# Nanobody design against a Parcubacteria HTH merR-type protein

The nanobody covers a largely helical surface of an HTH merR-type domain-containing protein from the Parcubacteria group, where exposed aromatic and aliphatic side chains lie among charged residues and short loops. All structures here are models, and every effect on binding is computed from them rather than measured.

Target sequence, possibly one domain of the protein: MKNKNKKYTAGLRILSAKEAKAQKLVKIGEIAQEYRILPSTINFYTREGLLPEDARSIGGYRLYDRDRALAVLKKIEHLQRAKRCTIEEIKKML

Starting nanobody: DVQLVESGGGLVQPGGSLRLSCAASESISGILFMAWYRQGPGEQRELVAVISSSGRTYYADSVKGRFTISRDNAKNMVYLLMSNLRPEDTAVYYCNRLQLRPWGQGTQVTVSS

The predicted pose of the binder on its target:
């Protein structure tokens, strides 16, 4: 299980394309297309810790579980539309 | 829903400066993130800057050090101060609550060489 390559960028697994496919992880572009959201907005959410990536590719691309990412994006959108949410409330719900 | 209206765009020479304004129809003090996006000719819209309710900021790498986002909660305004403008900054600029629809009309910035 554990090996030298388990050591992660920011504590994340680094996966080959084959390994990512086997685990059903997708790149940001697939999430962006399906949710109809810009990749740049997704990158911002990941940088801010609101939408953590699940792994990195060998090329350094962020990889996400598709269903989890879509569910988190939907929740973020609903919370932001509420207009009364604080930063703490949003983080607790993620 | 909060209506957001962008203004302050125009024609500017390379190296010039502009300040864009975003007027909100109601209080923004409880709104966690306010953002500027831009869309250049033939390009996908992209996130340019974000400011949180606490004043924390984020900038796309292409604009770091040249653009400054700010918010004035008392006036329900968000600003984008753009300095050292380049032709590649030519775009329609949009103010938004991190891609919540609908988008406004935007304000055109043209940097002509």
């Amino acid at each position: 299980m554990k090996n030298k390559n388990k050591k992660y960028t920011a504590g994340l697994r680094i996966l080959s394309a084959k390994e990512a496919k086997a685990q059903k992880l997708v790149k940001i572009g697939e999430i962006a297309q399906e949710y109809r959201i810009l990749p740049s907005t997704i990158n911002f959410y990941t940088r801010e810790g609101l939408l953590p990536e699940d792994a990195r590719s060998i090329g350094g691309y962020r990889l996400y579980d598709r269903d989890r990412a879509l569910a988190v994006l939907k929740k973020i959108e609903h919370l932001q539309r509420a207009k009364r949410c604080t930063i703490e409330e949003i983080k607790k719900m993620l | 829903d909060v209506q957001l209206v962008e203004s302050g765009g125009g024609l500017v020479q390379p190296g010039g400066s502009l300040r864009l304004s975003c007027a909100a129809s109601e209080s923004i003090s409880g709104i966690l993130f306010m953002a500027w996006y831009r869309q250049g000719p033939g390009e996908q819209r992209e996130l340019v800057a974000v400011i949180s309710s606490s004043g924390r900021t984020y900038y796309a790498d292409s604009v770091k050090g040249r653009f400054t986002i700010s918010r004035d909660n008392a006036k329900n305004m968000v600003y984008l101060l753009m300095s050292n403008l380049r032709p590649e900054d030519t775009a329609v600029y949009y103010c938004n609550r991190l891609q919540l629809r609908p988008w406004g009309q935007g304000t055109q910035v043209t940097v002509s060489s």

Numbering is sequential along each chain, not by an antibody scheme. Each step alters the nanobody and is compared with the parent, the best design up to that point.

## 1. V50->S

V50, in CDR2, packs against the target's F44. Replacing it with serine is predicted to be strongly deleterious. S50 still touches F44, but a small polar side chain probably covers the ring less well than branched, nonpolar valine.

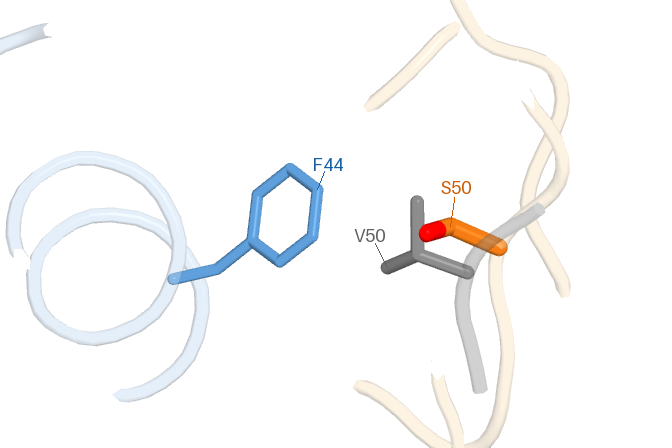
V50->S beside target F44, with the old side chain gray, the new one orange and target residues blue. Dashes in these pictures mark polar contacts in a single prediction; the description keeps to bonds found in a majority of the models.

## 2. V50->S/Q99->T

The same serine at the F44 contact is paired with a CDR3 substitution. Q99 packs on target I37 and L38 and hydrogen-bonds to T41 and the backbone of R36 and L38. The predicted effect is strongly deleterious. No reliable binding mode emerges, and since serine alone is already costly, threonine's share is unknown.

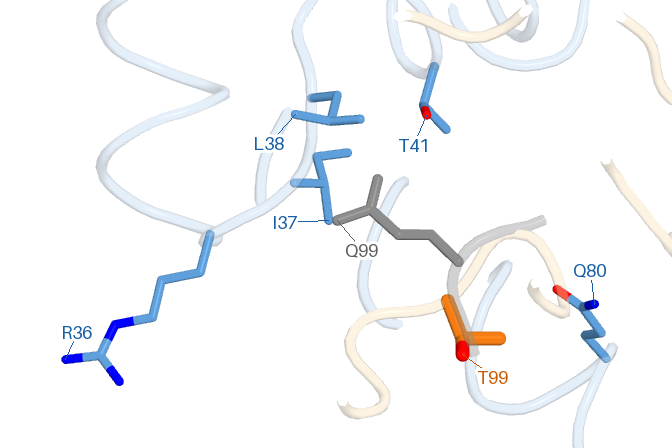
Q99->T with target R36, I37, L38, T41 and Q80.

## 3. Y58->D

Y58, in CDR2, lies against target F44 and R47. Aspartate here is predicted to be deleterious. It keeps contact with F44 and forms a salt bridge to R47, while nanobody L100 loses target E77. An exposed ion pair probably cannot replace the broad packing of an aromatic ring.

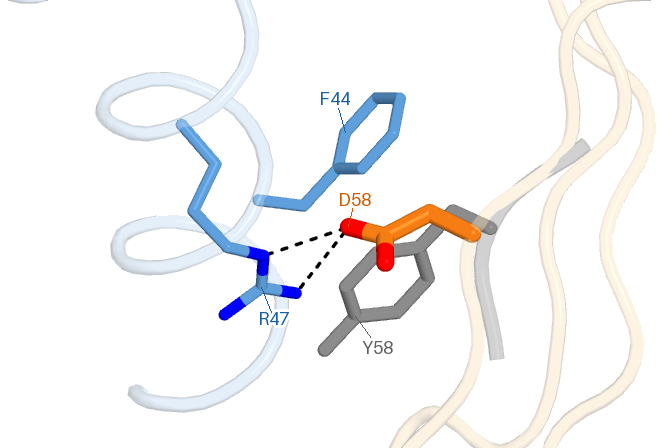
Y58->D with target F44 and R47.

## 4. Q99->H/L100->D

Q99 bonds to the target's R36–T41 stretch, and its CDR3 neighbor L100 packs on E77 and R81. Changing both is expected to be deleterious. H99 settles among target Y35, I37, Y45, L73 and E77, hydrogen-bonding to Y45, while D100 finds no stable partner. Either the lost glutamine bonds or the lost leucine packing could be responsible.

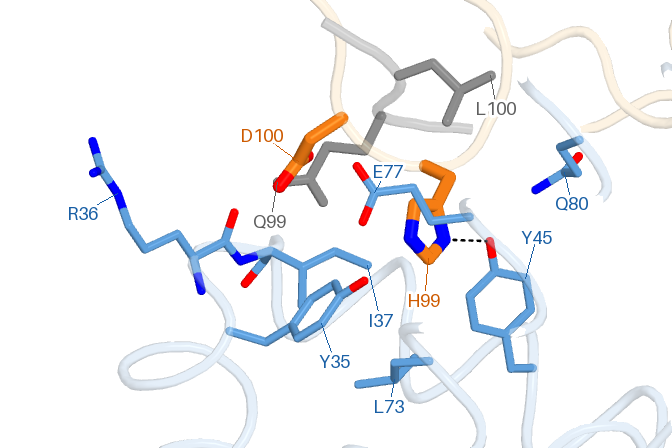
Q99->H/L100->D with target Y35, R36, I37, Y45, L73, E77 and Q80.

## 5. R97->H

R97, in CDR3, hydrogen-bonds to the backbone of target Q80. Histidine is predicted to be beneficial, and this design becomes the parent. H97 only grazes Q80, so new contacts do not explain the gain. Removing a positive charge near target R81 and K83 may help.

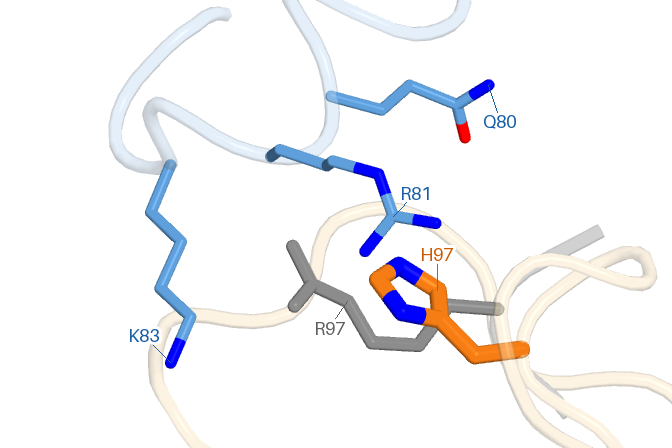
R97->H with target Q80, R81 and K83.

## 6. Q99->N

In this parent, Q99 packs on target I37 and L38 and hydrogen-bonds to T41 and the L38 backbone. Shortening it by one methylene is predicted to be strongly deleterious. N99 bonds to target Y45 instead and packs on I37, Y45 and E77, while framework Q44 loses target L38. The amide apparently needs glutamine's length to reach its original partners.

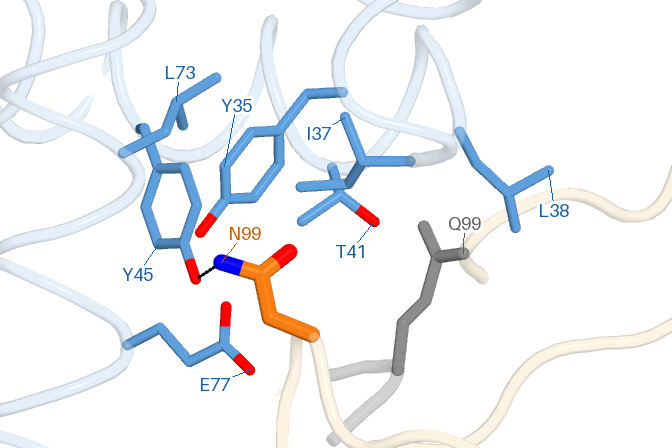
Q99->N with target Y35, I37, L38, T41, Y45, L73 and E77.

## 7. V50->I/R56->V

Both positions are in CDR2: V50 touches target F44, and R56 forms a salt bridge with E48. The prediction for the pair is strongly deleterious. The complex cannot be modelled with confidence, so crowding at F44 and loss of the salt bridge remain possibilities only.

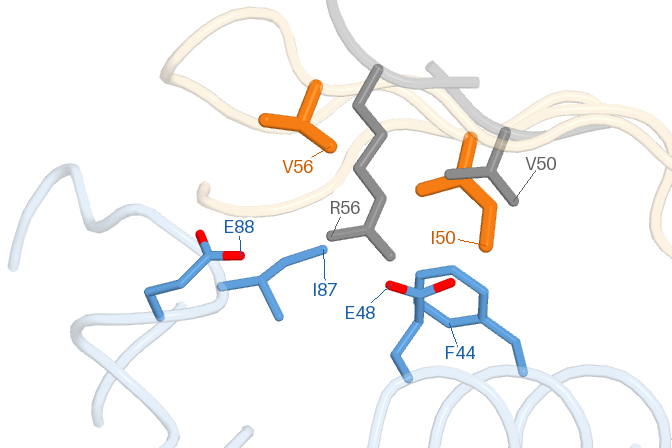
V50->I/R56->V with target F44, E48, I87 and E88.

## 8. R56->Y/Q99->W

Aromatic residues replace R56, the partner of target E48, and Q99, which bonds to target L38 and T41. Together they are predicted to be strongly deleterious. Y56 hydrogen-bonds to E48 and packs on I87, and W99 lies against target I76, E77 and Q80. The nanobody shifts, and its Q44, Y58 and L100 lose contacts, suggesting that the added bulk fits poorly in the original orientation.

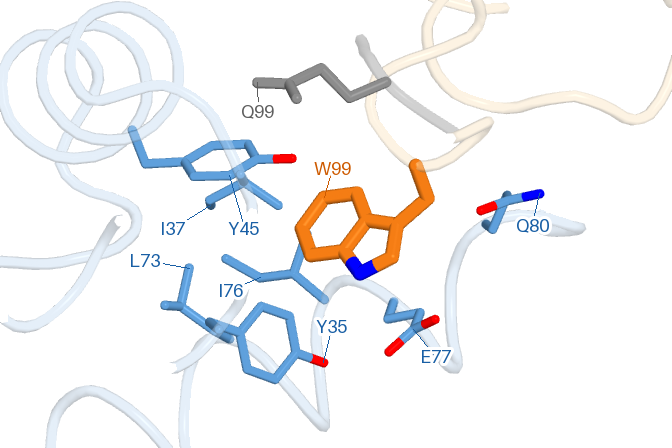
Q99->W with target Y35, I37, Y45, L73, I76, E77 and Q80.

## 9. V50->A

Alanine trims the valine that rests on target F44. This is expected to be strongly deleterious. A50 still reaches the ring, as serine does, so staying nonpolar is not enough. Valine's bulk probably matters.

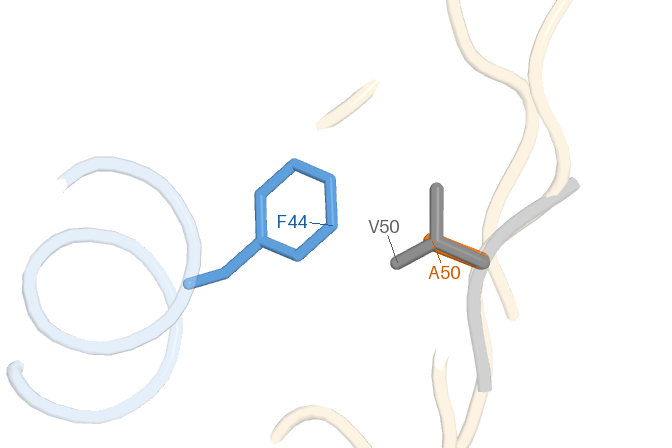
V50->A beside target F44.

## 10. Q99->I

Isoleucine replaces the amide that bonds to target T41 and the L38 backbone. The modelled effect is strongly deleterious. I99 packs on target Y45 and E77, while nanobody Q44 loses L38 and L100 loses Q80. As with asparagine, contacts around Y45 seem a poor exchange for glutamine's hydrogen bonds.

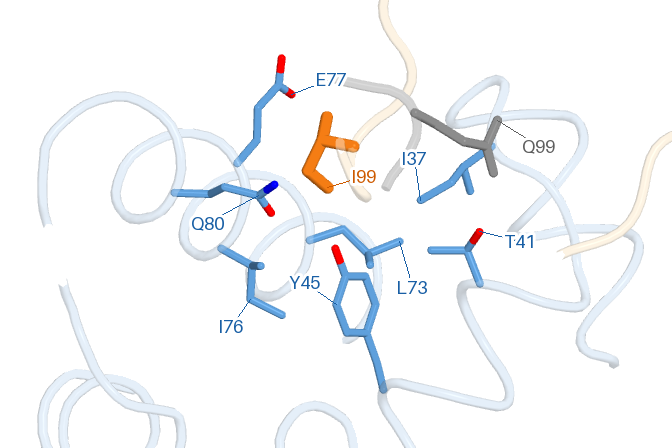
Q99->I with target I37, T41, Y45, L73, I76, E77 and Q80.

## 11. Y58->D/Q99->G

Y58 covers target F44 and R47, while Q99 contacts I37, L38 and T41. Substituting both is predicted to be strongly deleterious. The models give no dependable placement, plausibly because two separate attachment points are weakened at once.

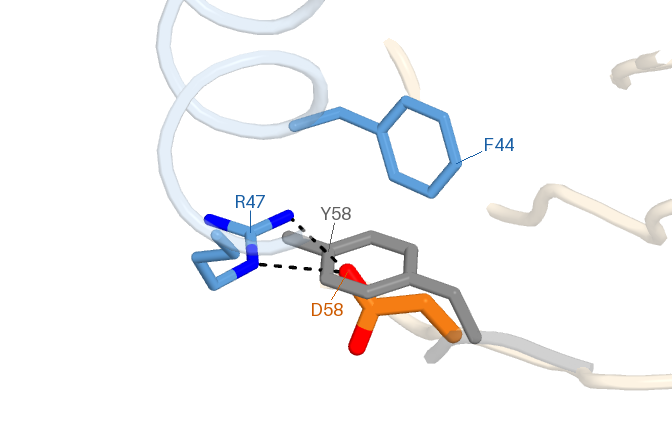
Y58->D with target F44 and R47.

## 12. L32->K/F33->W

In the parent's CDR1, L32 touches target T86 and F33 packs on F44, Q80 and I87. The pair is predicted to be beneficial and is carried forward. K32 hydrogen-bonds to the backbone of target Q80, A82 and C85 and packs on Q80, C85, I87 and I90. W33 keeps phenylalanine's partners and adds L50. Lysine's amine suits the carbonyls exposed where a helix ends, and the larger ring may fill the nonpolar patch better, but neither substitution is tested alone.

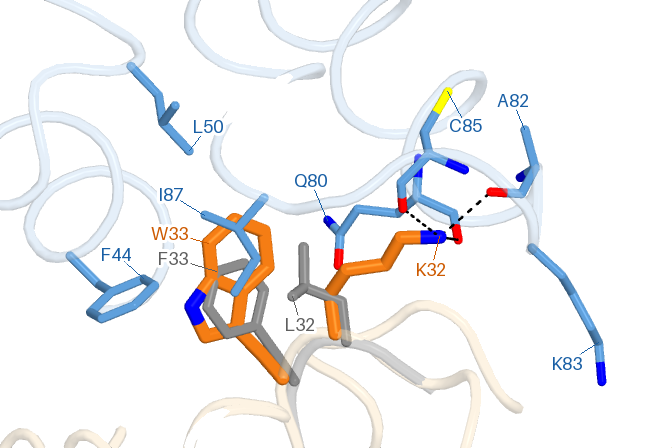
L32->K/F33->W with target F44, L50, Q80, A82, K83, C85 and I87.

## 13. G30->W

G30, in CDR1, makes no persistent contact with the target. A beneficial effect is predicted for tryptophan, which joins the parent. W30 packs on target R81 and K83. Long basic side chains can lie along an indole ring, which likely extends the interface at its edge.

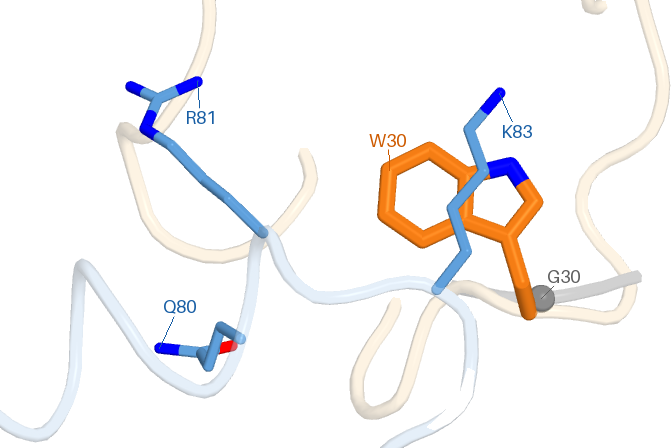
G30->W with target Q80, R81 and K83.

## 14. L100->A

L100 now packs on target E77 and Q80, and its backbone hydrogen-bonds to R81. Truncation to alanine is predicted to be strongly deleterious. A100 has no lasting contact, and nanobody Q99 and Q44 lose target L38, although D1 gains a salt bridge to R81. Leucine probably helps seat CDR3 as well as supplying its own packing.

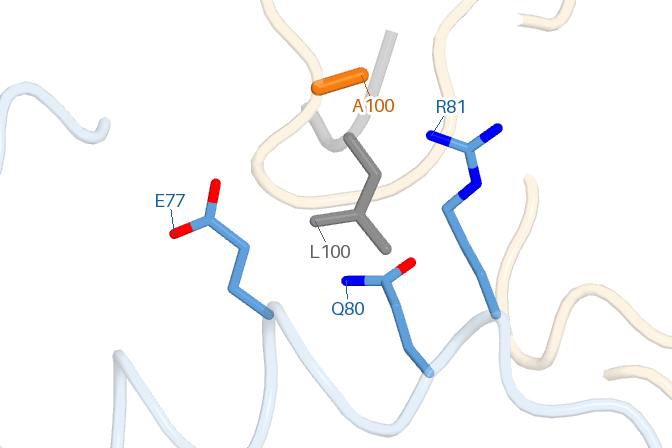
L100->A with target E77, Q80 and R81.

## 15. R56->K

R56 pairs with target E48 but also sits near the positive K91. Lysine is predicted to be neutral, and the parent keeps arginine. K56 preserves the salt bridge and avoids the close approach to K91, so either basic residue appears to serve.

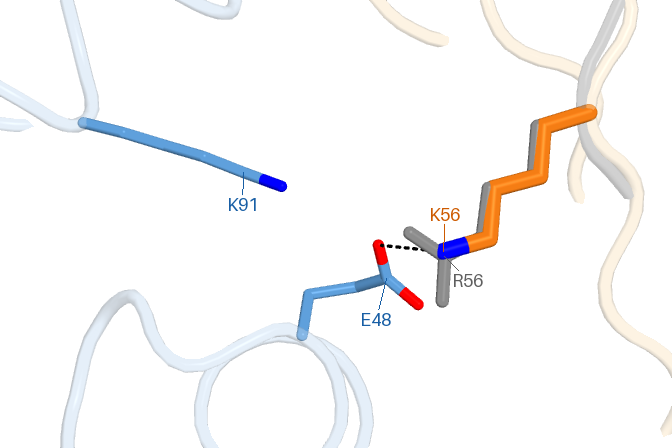
R56->K with target E48 and K91.

## 16. V50->Y/Y58->Q

V50 and Y58 both pack on target F44, and Y58 also touches R47. This combination is expected to be strongly deleterious. Its position on the target is too uncertain for contacts to be read, though moving the ring from 58 to 50 may disrupt the fit around F44.

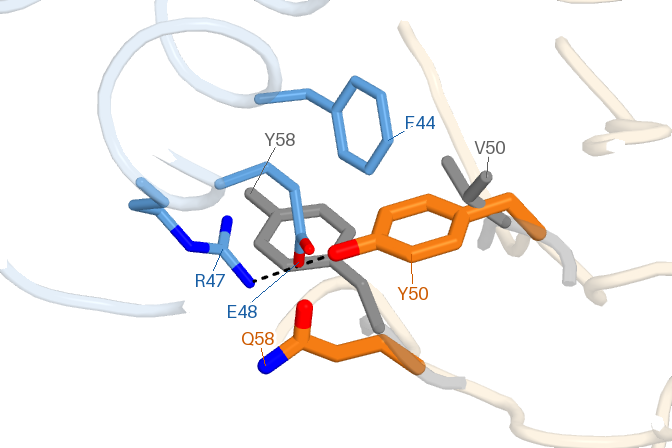
V50->Y/Y58->Q with target F44, R47 and E48.

## 17. Y58->E

Glutamate replaces the tyrosine lying on target F44 and R47. The result is predicted to be strongly deleterious. E58 touches F44 and pairs with R47 but comes close to the target's negative E48, and nanobody K32 loses its bond to the Q80 backbone. As with aspartate, losing the ring is the likely cost, perhaps compounded by repulsion.

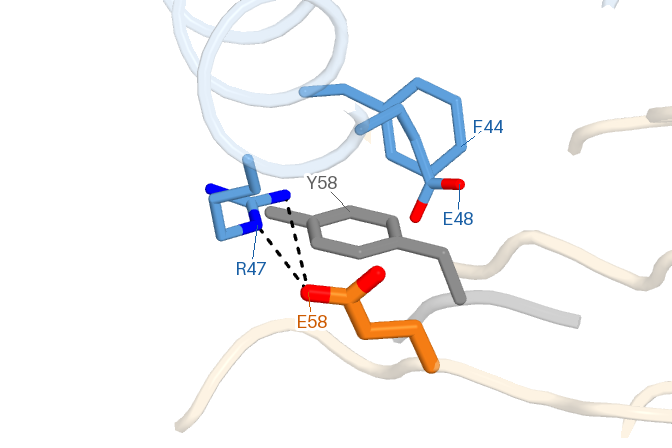
Y58->E with target F44, R47 and E48.

## The resulting design

The best design carries G30->W/L32->K/F33->W/R97->H. Its interface is modelled with confidence, and it is predicted to bind far better than the starting nanobody.

Final sequence: DVQLVESGGGLVQPGGSLRLSCAASESISWIKWMAWYRQGPGEQRELVAVISSSGRTYYADSVKGRFTISRDNAKNMVYLLMSNLRPEDTAVYYCNHLQLRPWGQGTQVTVSS

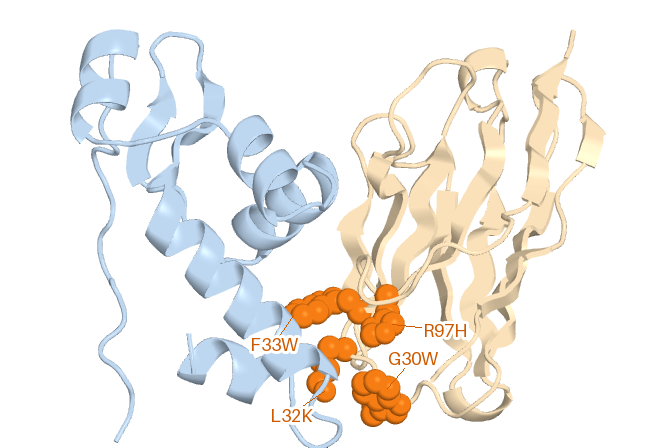
The final complex, with the target pale blue, the nanobody pale orange and side chains that differ from the start as orange spheres.

## What the target wants from a binder

The predictions favor close nonpolar packing around target F44, supplied by nanobody W33, L47, V50, Y58 and L98. Position 50 does best with valine rather than anything smaller, and larger residues, tried only in pairs, bring no predicted gain. Position 58 favors its aromatic ring over an acid, despite the available salt bridge to target R47.

In CDR3, the models favor glutamine at 99 for its bonds to target T41 and the L38 backbone, leucine at 100 against E77 and Q80, and histidine over arginine at 97. Framework Y37, Q44, R45 and W103 also cover target L38, though they are not varied here.

In CDR1, they favor tryptophan at 30 against target R81 and K83, and the K32/W33 pair, with lysine reaching the backbone between Q80 and C85. Arginine or lysine at 56 suits target E48. Substitutions to avoid are those that trade Q99's bonds, Y58's ring or L100's bulk away, since new contacts elsewhere do not make up the predicted loss.